# A nanobody at the helix, strand and loops of a staphylococcal peptidase

A tyrosine, one of a helical pair, marks this site on a Staphylococcus peptidase. Beside it lie a strand and several loops, and facing them is a 117-residue nanobody.

Target sequence: MSRLTKLNQSLKEKHLEAVVILSDYNRRYLSGFTGTSGALIITESKQLLITDFRYIEQATSQAPDFTIIKQQGALIDEVKQQLEQLNVQNVGFEGDLVSYDTYLQLSKSYISLISISGLVEQIREVKDESEIAIIQKSC

Starting nanobody: EVQLVESGGGLVQPGGSLRLSCVGSGRMDLVDVMGWYRQAPGQEPEFLARINGNGYASYADSVKGRFTISRDLAKSTVYLQMDYLKPEDTAVYYCNANYVFRSDEAWGQGTQVTVSS

Folding the sequences together gives this model.
């Protein structure tokens, strides 16, 4: 069972329509993309990878299961625009890994943001307690 | 810590209405999304509705059109208005609060709703 299939099953159990992945480790783990900037939006039917002009060719090669979206401005603004286009309201996010400033930037009035920190850990099949990272700075 | 207390449950006839209340106390500044779940005897818990801090709500298909979630931020209270109640709505109803930066949730003690003729 693929990592994305396991994630989507867990999202259904939590009544989430989408999840946004911003951390470097989880982005790489779920997509294969090793670039230093980007976000994933994963729904039952769509897998989006948002990144800037530097990484479009790399992301296309590394993340064949994802639709690559080129940022037209700031990363978080593009994430919000894509969530709006997907017409989703219940959205998971990495509550223990993102900064307060990132949470505020991601917030929209019609979106319910639900922390999924334990869910991401369950998807990781390789035990690596030493690599847990907490991102506390703004983007 | 957040504490949640539900009220407003009771016995009602089919087709009737009830309004549940959930009053929150403590660190409510750590919570944004609140919701309602129910569990009938011998069944898995069922998600019913969610509402965020801006008042936007979403519903499970099973209750859409009959149930309305709302909140009063000044009173730290979330409501569930239940209309056109059916015997199948008989359950214990739980209020739930999601911490913004933690994966754990706060739960109320539950309030019994019984729909019978």
């Amino acid at each position: 069972m693929s990592r994305l299939t396991k994630l989507n099953q867990s999202l259904k159990e939590k009544h989430l329509e989408a999840v946004v992945i911003l951390s470097d480790y989880n982005r790489r783990y779920l997509s294969g993309f090793t670039g230093t900037s980007g976000a994933l939006i994963i729904t039952e039917s769509k897998q989006l990878l948002i990144t800037d002009f530097r990484y479009i060719e790399q992301a296309t090669s590394q993340a064949p299961d994802f639709t690559i979206i080129k940022q037209q401005g700031a990363l978080i603004d593009e994430v919000k625009q894509q969530l709006e286009q997907l017409n989703v309201q219940n959205v998971g996010f990495e509550g223990d890994l993102v900064s307060y400033d990132t949470y505020l930037q991601l917030s929209k009035s019609y979106i319910s943001l639900i922390s999924i920190s334990g869910l991401v850990e369950q998807i990781r099949e390789v035990k690596d307690e030493s690599e847990i990272a907490i991102i506390q700075k703004s983007c | 810590e957040v504490q949640l207390v539900e009220s407003g449950g009771g016995l009602v006839q089919p087709g009737g209405s009830l309004r549940l209340s959930c009053v929150g106390s403590g660190r409510m500044d750590l919570v944004d999304v609140m919701g309602w779940y129910r569990q009938a005897p011998g069944q898995e818990p069922e998600f019913l509705a969610r509402i965020n801090g801006n008042g936007y709500a979403s519903y499970a298909d099973s209750v859409k059109g009959r149930f309305t979630i709302s909140r009063d931020l000044a009173k730290s209270t979330v409501y569930l208005q239940m209309d056109y109640l059916k015997p199948e709505d008989t359950a214990v109803y739980y209020c739930n609060a999601n911490y913004v930066f933690r994966s754990d949730e706060a739960w109320g003690q539950g309030t019994q709703v019984t729909v019978s003729s």

Structures and outcomes here are all computed, and no affinity has been measured. Numbering is sequential along each chain, not by an antibody scheme. Every substitution is in the nanobody, and each candidate is compared with the baseline, the best design so far.

## The strand and its neighboring loops

Q: Does p.Val33Ala make this nanobody a better binder?

A: No, a much worse one, by prediction. Val33 in CDR1 rests against the target's strand residues Ser112 and Ile114. With alanine, no reliable complex emerges, perhaps because a lone methyl group cannot fill that space.

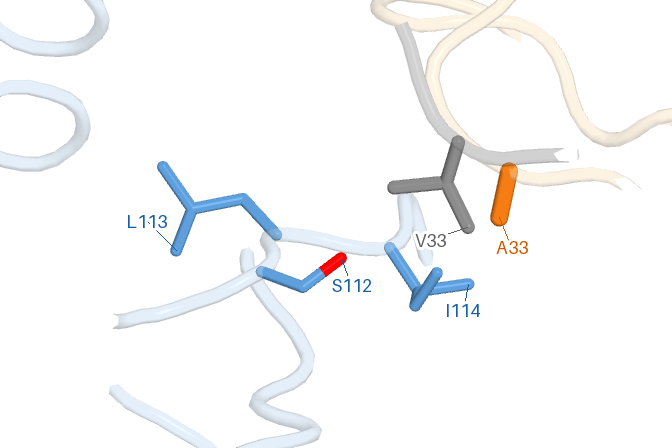
The p.Val33Ala substitution beside target Ser112, Leu113 and Ile114, with the old side chain gray, the new one orange and the target blue. Here and below, any dashes link polar atoms that lie close in one sampled model; a bond that most other predictions lack is treated as absent in the text.

Q: What does p.Tyr56Trp do to affinity for the target?

A: It leaves predicted affinity about the same. Tryptophan at this CDR2 position covers the target's loop residues Ser109 and Tyr110 as tyrosine does, suggesting either ring suits them. Hydrogen bonds appear from nanobody Asp32 to target Tyr103 and from the nanobody's Arg102 backbone to target Ser115, without evident benefit. Tyr56 stays.

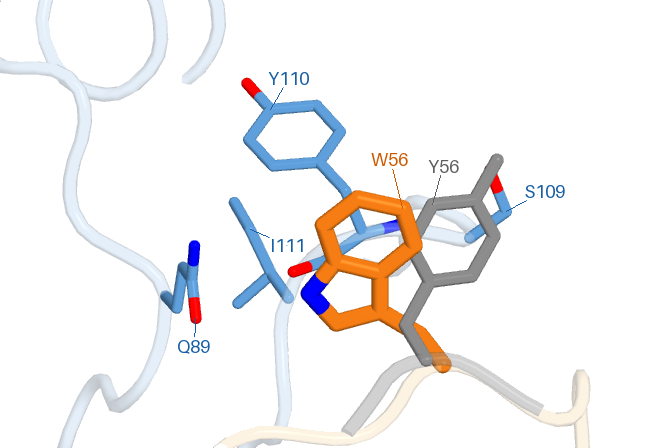
The p.Tyr56Trp substitution near target Ser109, Tyr110 and Ile111.

Q: Is p.Tyr56Met a good or bad idea for binding?

A: Bad; predicted binding drops sharply. Tyrosine's contact with target Ser109 and Tyr110 gives way to an uncertain placement of the nanobody. A flexible chain probably cannot replace a broad, flat ring here.

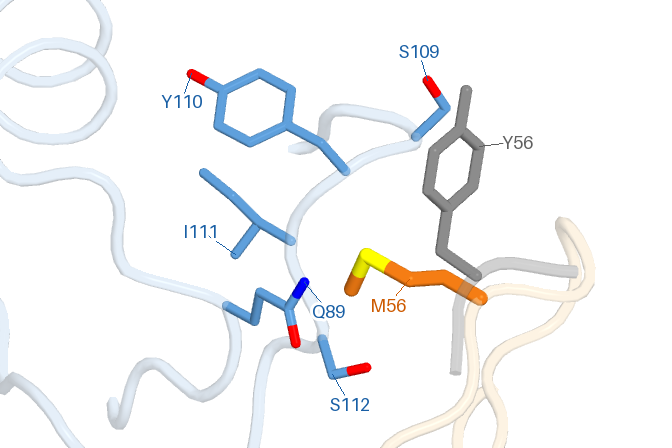
The p.Tyr56Met substitution near target Ser109, Tyr110 and Ser112.

Q: Does p.Val33Thr improve the binder?

A: No, it is predicted to be far worse, and its binding arrangement is unresolved. Threonine has valine's shape but trades a methyl for a hydroxyl. Taken with alanine, this suggests that the spot against target Ser112 and Ile114 needs both bulk and nonpolar character.

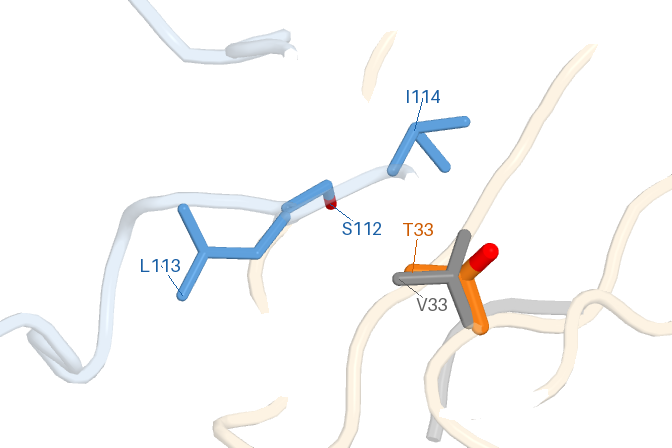
The p.Val33Thr variant laid onto the earlier design's pose, beside target Ser112, Leu113 and Ile114.

Q: How does p.Ser58Leu affect affinity?

A: It greatly reduces predicted affinity. Ser58 in CDR2 hydrogen-bonds to target Asn90, whereas the leucine version finds no convincing fit. Leucine's side chain cannot make that bond and may also crowd this polar spot.

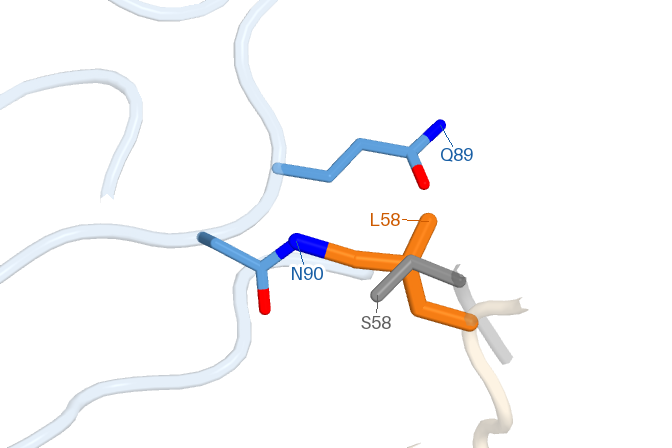
The p.Ser58Leu substitution near target Gln89 and Asn90.

Q: Good idea or bad for binding: p.Gly53Arg/p.Ala57Gly?

A: Good; predicted affinity rises, and this becomes the baseline. In CDR2, Ala57 only grazes target Gln89, while Gly57 hydrogen-bonds to it through the backbone, possibly thanks to glycine's flexibility. Position 53 has no stable target contact before or after. Nanobody Asp32 also gains a hydrogen bond to target Tyr103, and nanobody Ser103 settles against target Ile116. Neither substitution can be credited alone.

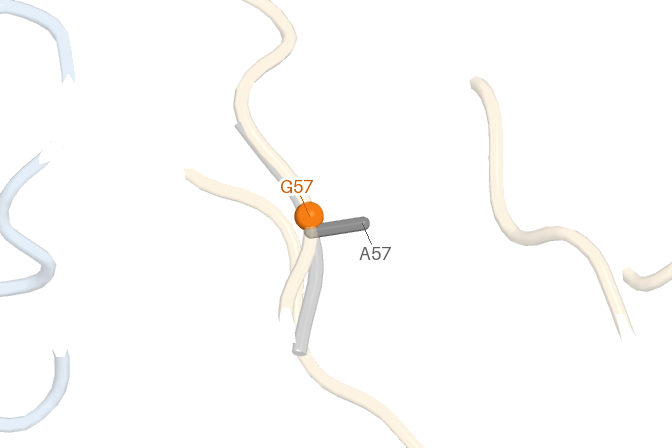
The p.Ala57Gly substitution, with no target residue close enough to be drawn.

## The helical tyrosines and the surrounding rim

Q: Does p.Asp32Thr make a better binder?

A: Yes, by prediction, and it is carried forward. Threonine in CDR1 keeps aspartate's hydrogen bond to target Tyr103, adds packing against it, and bonds to the target's Leu113 backbone. Offering both a hydroxyl and a methyl plausibly suits this meeting of helix and strand.

Nanobody Arg53 now bonds to target Tyr100 and lies against target Tyr103, which nanobody Phe101 leaves. Nanobody Arg50 gains a bond to target Asn90.

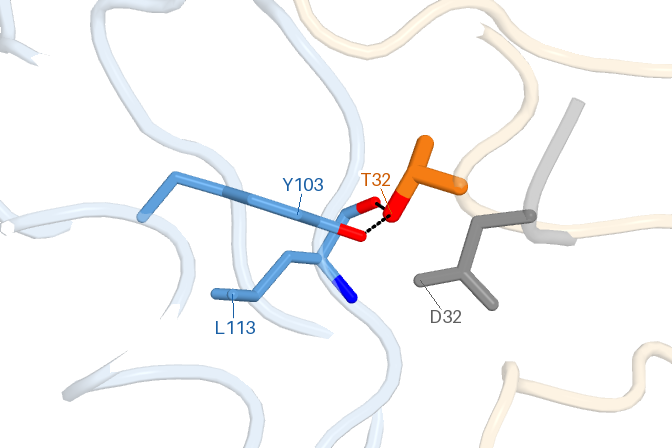
The p.Asp32Thr substitution beside target Tyr103 and Leu113.

Q: What does p.Thr32Gln/p.Gly57Arg do to affinity?

A: It cuts predicted affinity severely. In the baseline, Thr32 links target Tyr103 and Leu113, while Gly57 now just brushes target Gln89. The candidate yields no trustworthy complex. Both replacements are longer and could crowd the interface, but their effects cannot be separated.

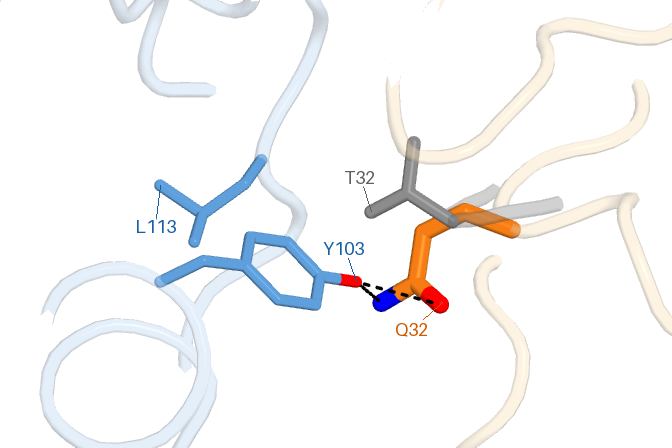
The p.Thr32Gln substitution beside target Tyr103 and Leu113.

Q: Is p.Arg53Met/p.Phe101Gln a good move for binding?

A: No; predicted binding drops. Arg53 hydrogen-bonds to target Tyr100 and Tyr103, but methionine holds no lasting contact. In CDR3, Phe101 packs against target Tyr100, whereas glutamine merely skims it and target Gly95 and Asp96. Either loosened hold on the tyrosines could be responsible.

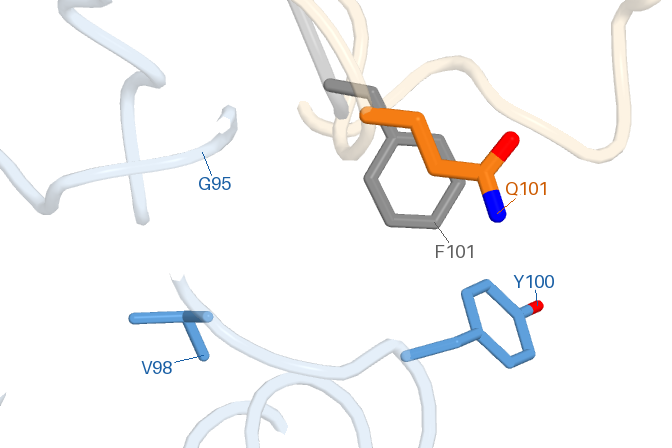
The p.Phe101Gln substitution near target Gly95, Val98 and Tyr100.

Q: Does p.Arg50Asn/p.Val100Ile give a better binder?

A: Yes, a better one is predicted, and it becomes the baseline. In CDR2, Asn50 keeps the bond to target Asn90 but gives up arginine's bonds to the target's Lys14 and His15 backbone and its packing on Ile114. In CDR3, Ile100 contacts target Tyr100 and Tyr103 as valine does, perhaps more snugly with its extra carbon. The nanobody's Gly57 backbone bonds to target Gln89 again. Which substitution drives the gain is unclear.

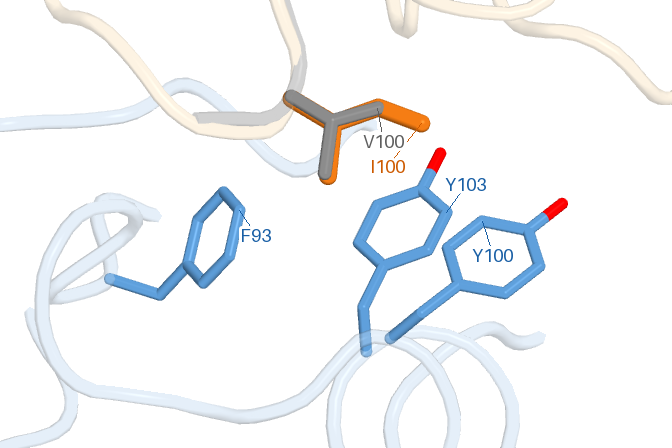
The p.Val100Ile substitution among target Phe93, Tyr100 and Tyr103.

Q: What happens to affinity with p.Ile100Leu?

A: Predicted affinity falls steeply. Leucine still meets the target's helical tyrosines and also reaches its Phe93, while the nanobody's Arg102 backbone bonds to target Ser115. However, nanobody Thr32 loses its bond to target Tyr103, and nanobody Arg53 loses its bond to Tyr100 and packing on Tyr103. Branching farther from the backbone than in isoleucine or valine apparently unsettles these neighbors.

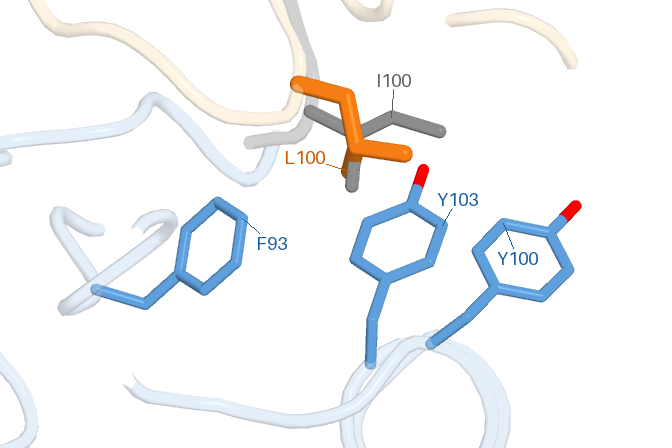
The p.Ile100Leu substitution among target Phe93, Tyr100 and Tyr103.

## The loop backbone and its links to the helix

Q: Is p.Asn52Ser/p.Asn98Ser good or bad for binding?

A: Bad; a large drop is predicted. Asn52 in CDR2 hydrogen-bonds to the backbone of target Ser109 and Ile111, but serine retains only the packing on Ser112. In CDR3, Ser98 lacks asparagine's contact with target Ile114. Nanobody Arg53 also loses its bond to target Tyr100, and Ile100 its packing there. Serine may be too short at either position.

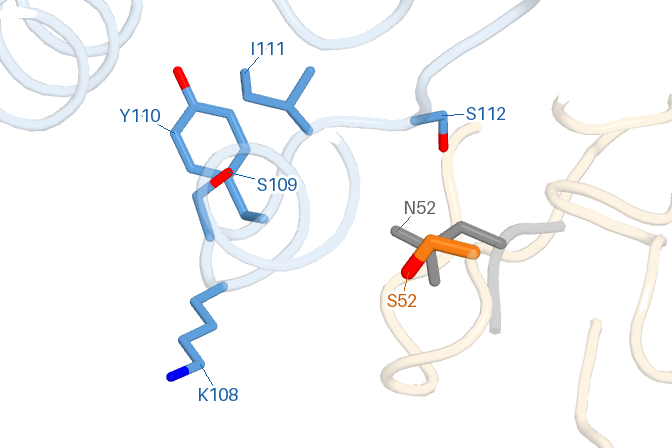
The p.Asn52Ser substitution beside target Ser109, Ile111 and Ser112.

Q: Does p.Thr32Asn/p.Ile100Val make the binder better?

A: No, far worse in the prediction. Asn32 keeps threonine's packing on target Tyr103 and bond to the Leu113 backbone, but not the bond to Tyr103. Val100 touches target Tyr103 without reaching Tyr100, and nanobody Arg53 lets go of both. The contacts around these rings seem interdependent, though neither substitution is isolated.

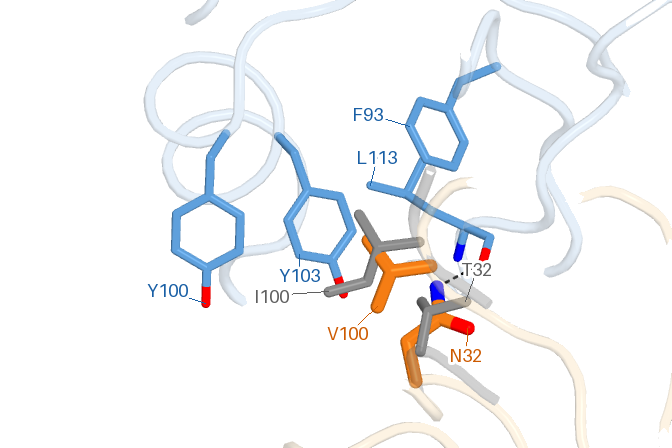
The p.Thr32Asn/p.Ile100Val substitutions near target Tyr100, Tyr103 and Leu113.

Q: What does p.Arg53Met/p.Tyr56Leu do to affinity?

A: It lowers predicted affinity greatly. Met53 lacks arginine's bond to target Tyr100 and scarcely meets Tyr103. Leu56 shifts from target Ser109 and Tyr110 to Tyr110 and Ile111. Nanobody Asn52 loses its bond to the target's Ser109 backbone, and Gly57 its bond to Gln89, although nanobody Ile100 reaches target Phe93. CDR2 may be loosening at both helix and loop.

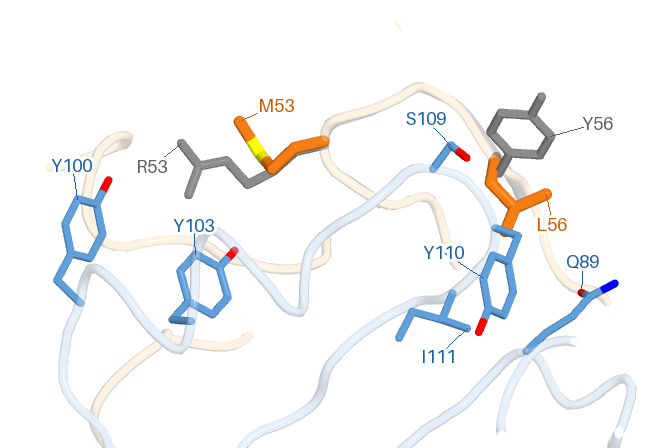
The p.Arg53Met/p.Tyr56Leu substitutions near target Tyr100, Tyr103, Ser109 and Tyr110.

Q: Good or bad for binding: p.Tyr56Phe/p.Ile100Val?

A: Bad; predicted binding declines. Phe56 keeps tyrosine's contact with target Tyr110 but not Ser109. Val100 still meets both helical tyrosines, and nanobody Arg53 gains a bond to target Tyr103. The missing hydroxyl or the smaller valine could account for the loss.

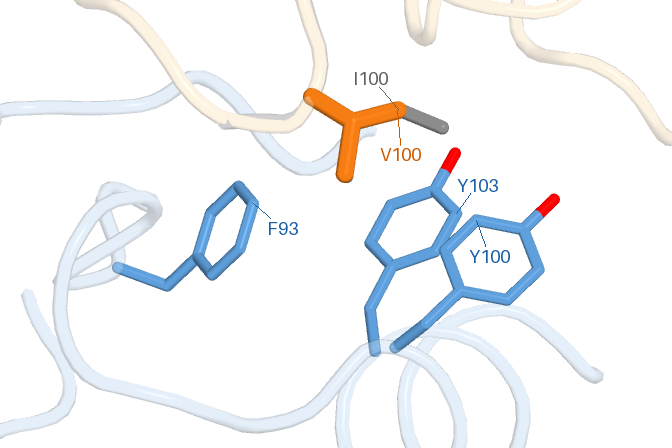
The p.Ile100Val substitution among target Phe93, Tyr100 and Tyr103.

Q: Does p.Asn54Gln make a better binder?

A: No, it is predicted to be little different. Asn54 in CDR2 bonds to the target's Lys108 backbone and rests on Ser109, while the longer glutamine simply leans on Lys108. That hydrogen bond seems dispensable, or offset by the new packing. Asn54 stays.

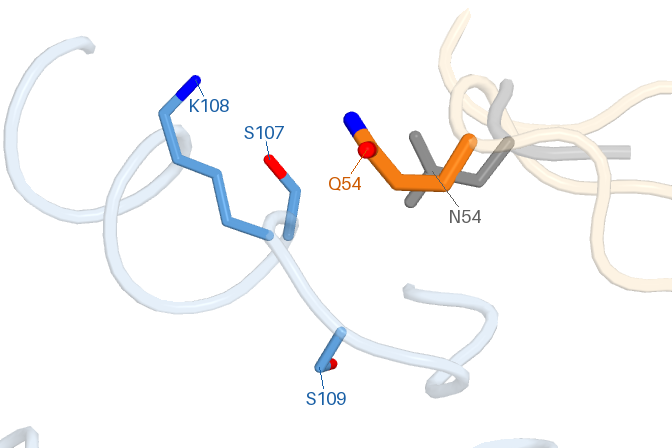
The p.Asn54Gln substitution near target Ser107, Lys108 and Ser109.

## The whole interface

The best design carries p.Asp32Thr/p.Arg50Asn/p.Gly53Arg/p.Ala57Gly/p.Val100Ile. It is predicted to bind far better than the starting nanobody, with a confidently modelled interface.

Final nanobody: EVQLVESGGGLVQPGGSLRLSCVGSGRMDLVTVMGWYRQAPGQEPEFLANINRNGYGSYADSVKGRFTISRDLAKSTVYLQMDYLKPEDTAVYYCNANYIFRSDEAWGQGTQVTVSS

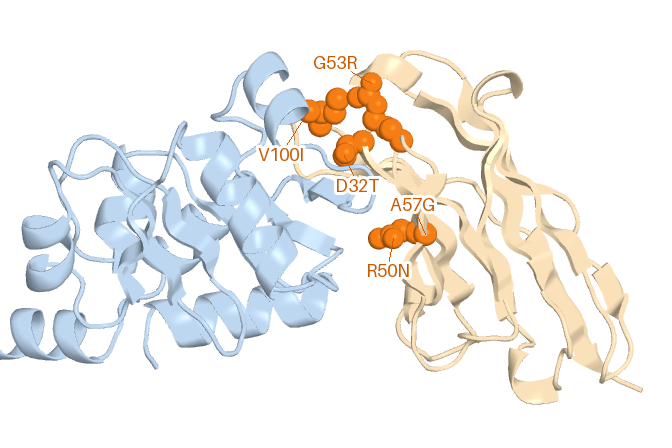
The final complex, with the target pale blue, the nanobody pale orange and the side chains that differ from the start as orange spheres.

At the target's Tyr100 and Tyr103, the predictions favor mixing packing with hydrogen bonds: threonine at nanobody position 32, arginine at 53, isoleucine at 100 and phenylalanine at 101. Of these choices, only threonine's advantage over the starting residue is shown in isolation.

Along the target's strand, they favor nonpolar Val33 against Ser112 and Ile114, and small, polar Ser58 at Asn90. Asn50 and Asn98 also meet target strands, and Gly57 approaches target Gln89, though these are varied only in pairs. At the target's Lys108 to Ile111 loop, they favor Asn52 for backbone bonds and tyrosine or tryptophan at 56, while 54 accepts asparagine or glutamine.

The predictions argue against a smaller or polar residue at 33, methionine at 56, leucine at 58 or 100, and new contacts that come at the expense of those around the helical tyrosines.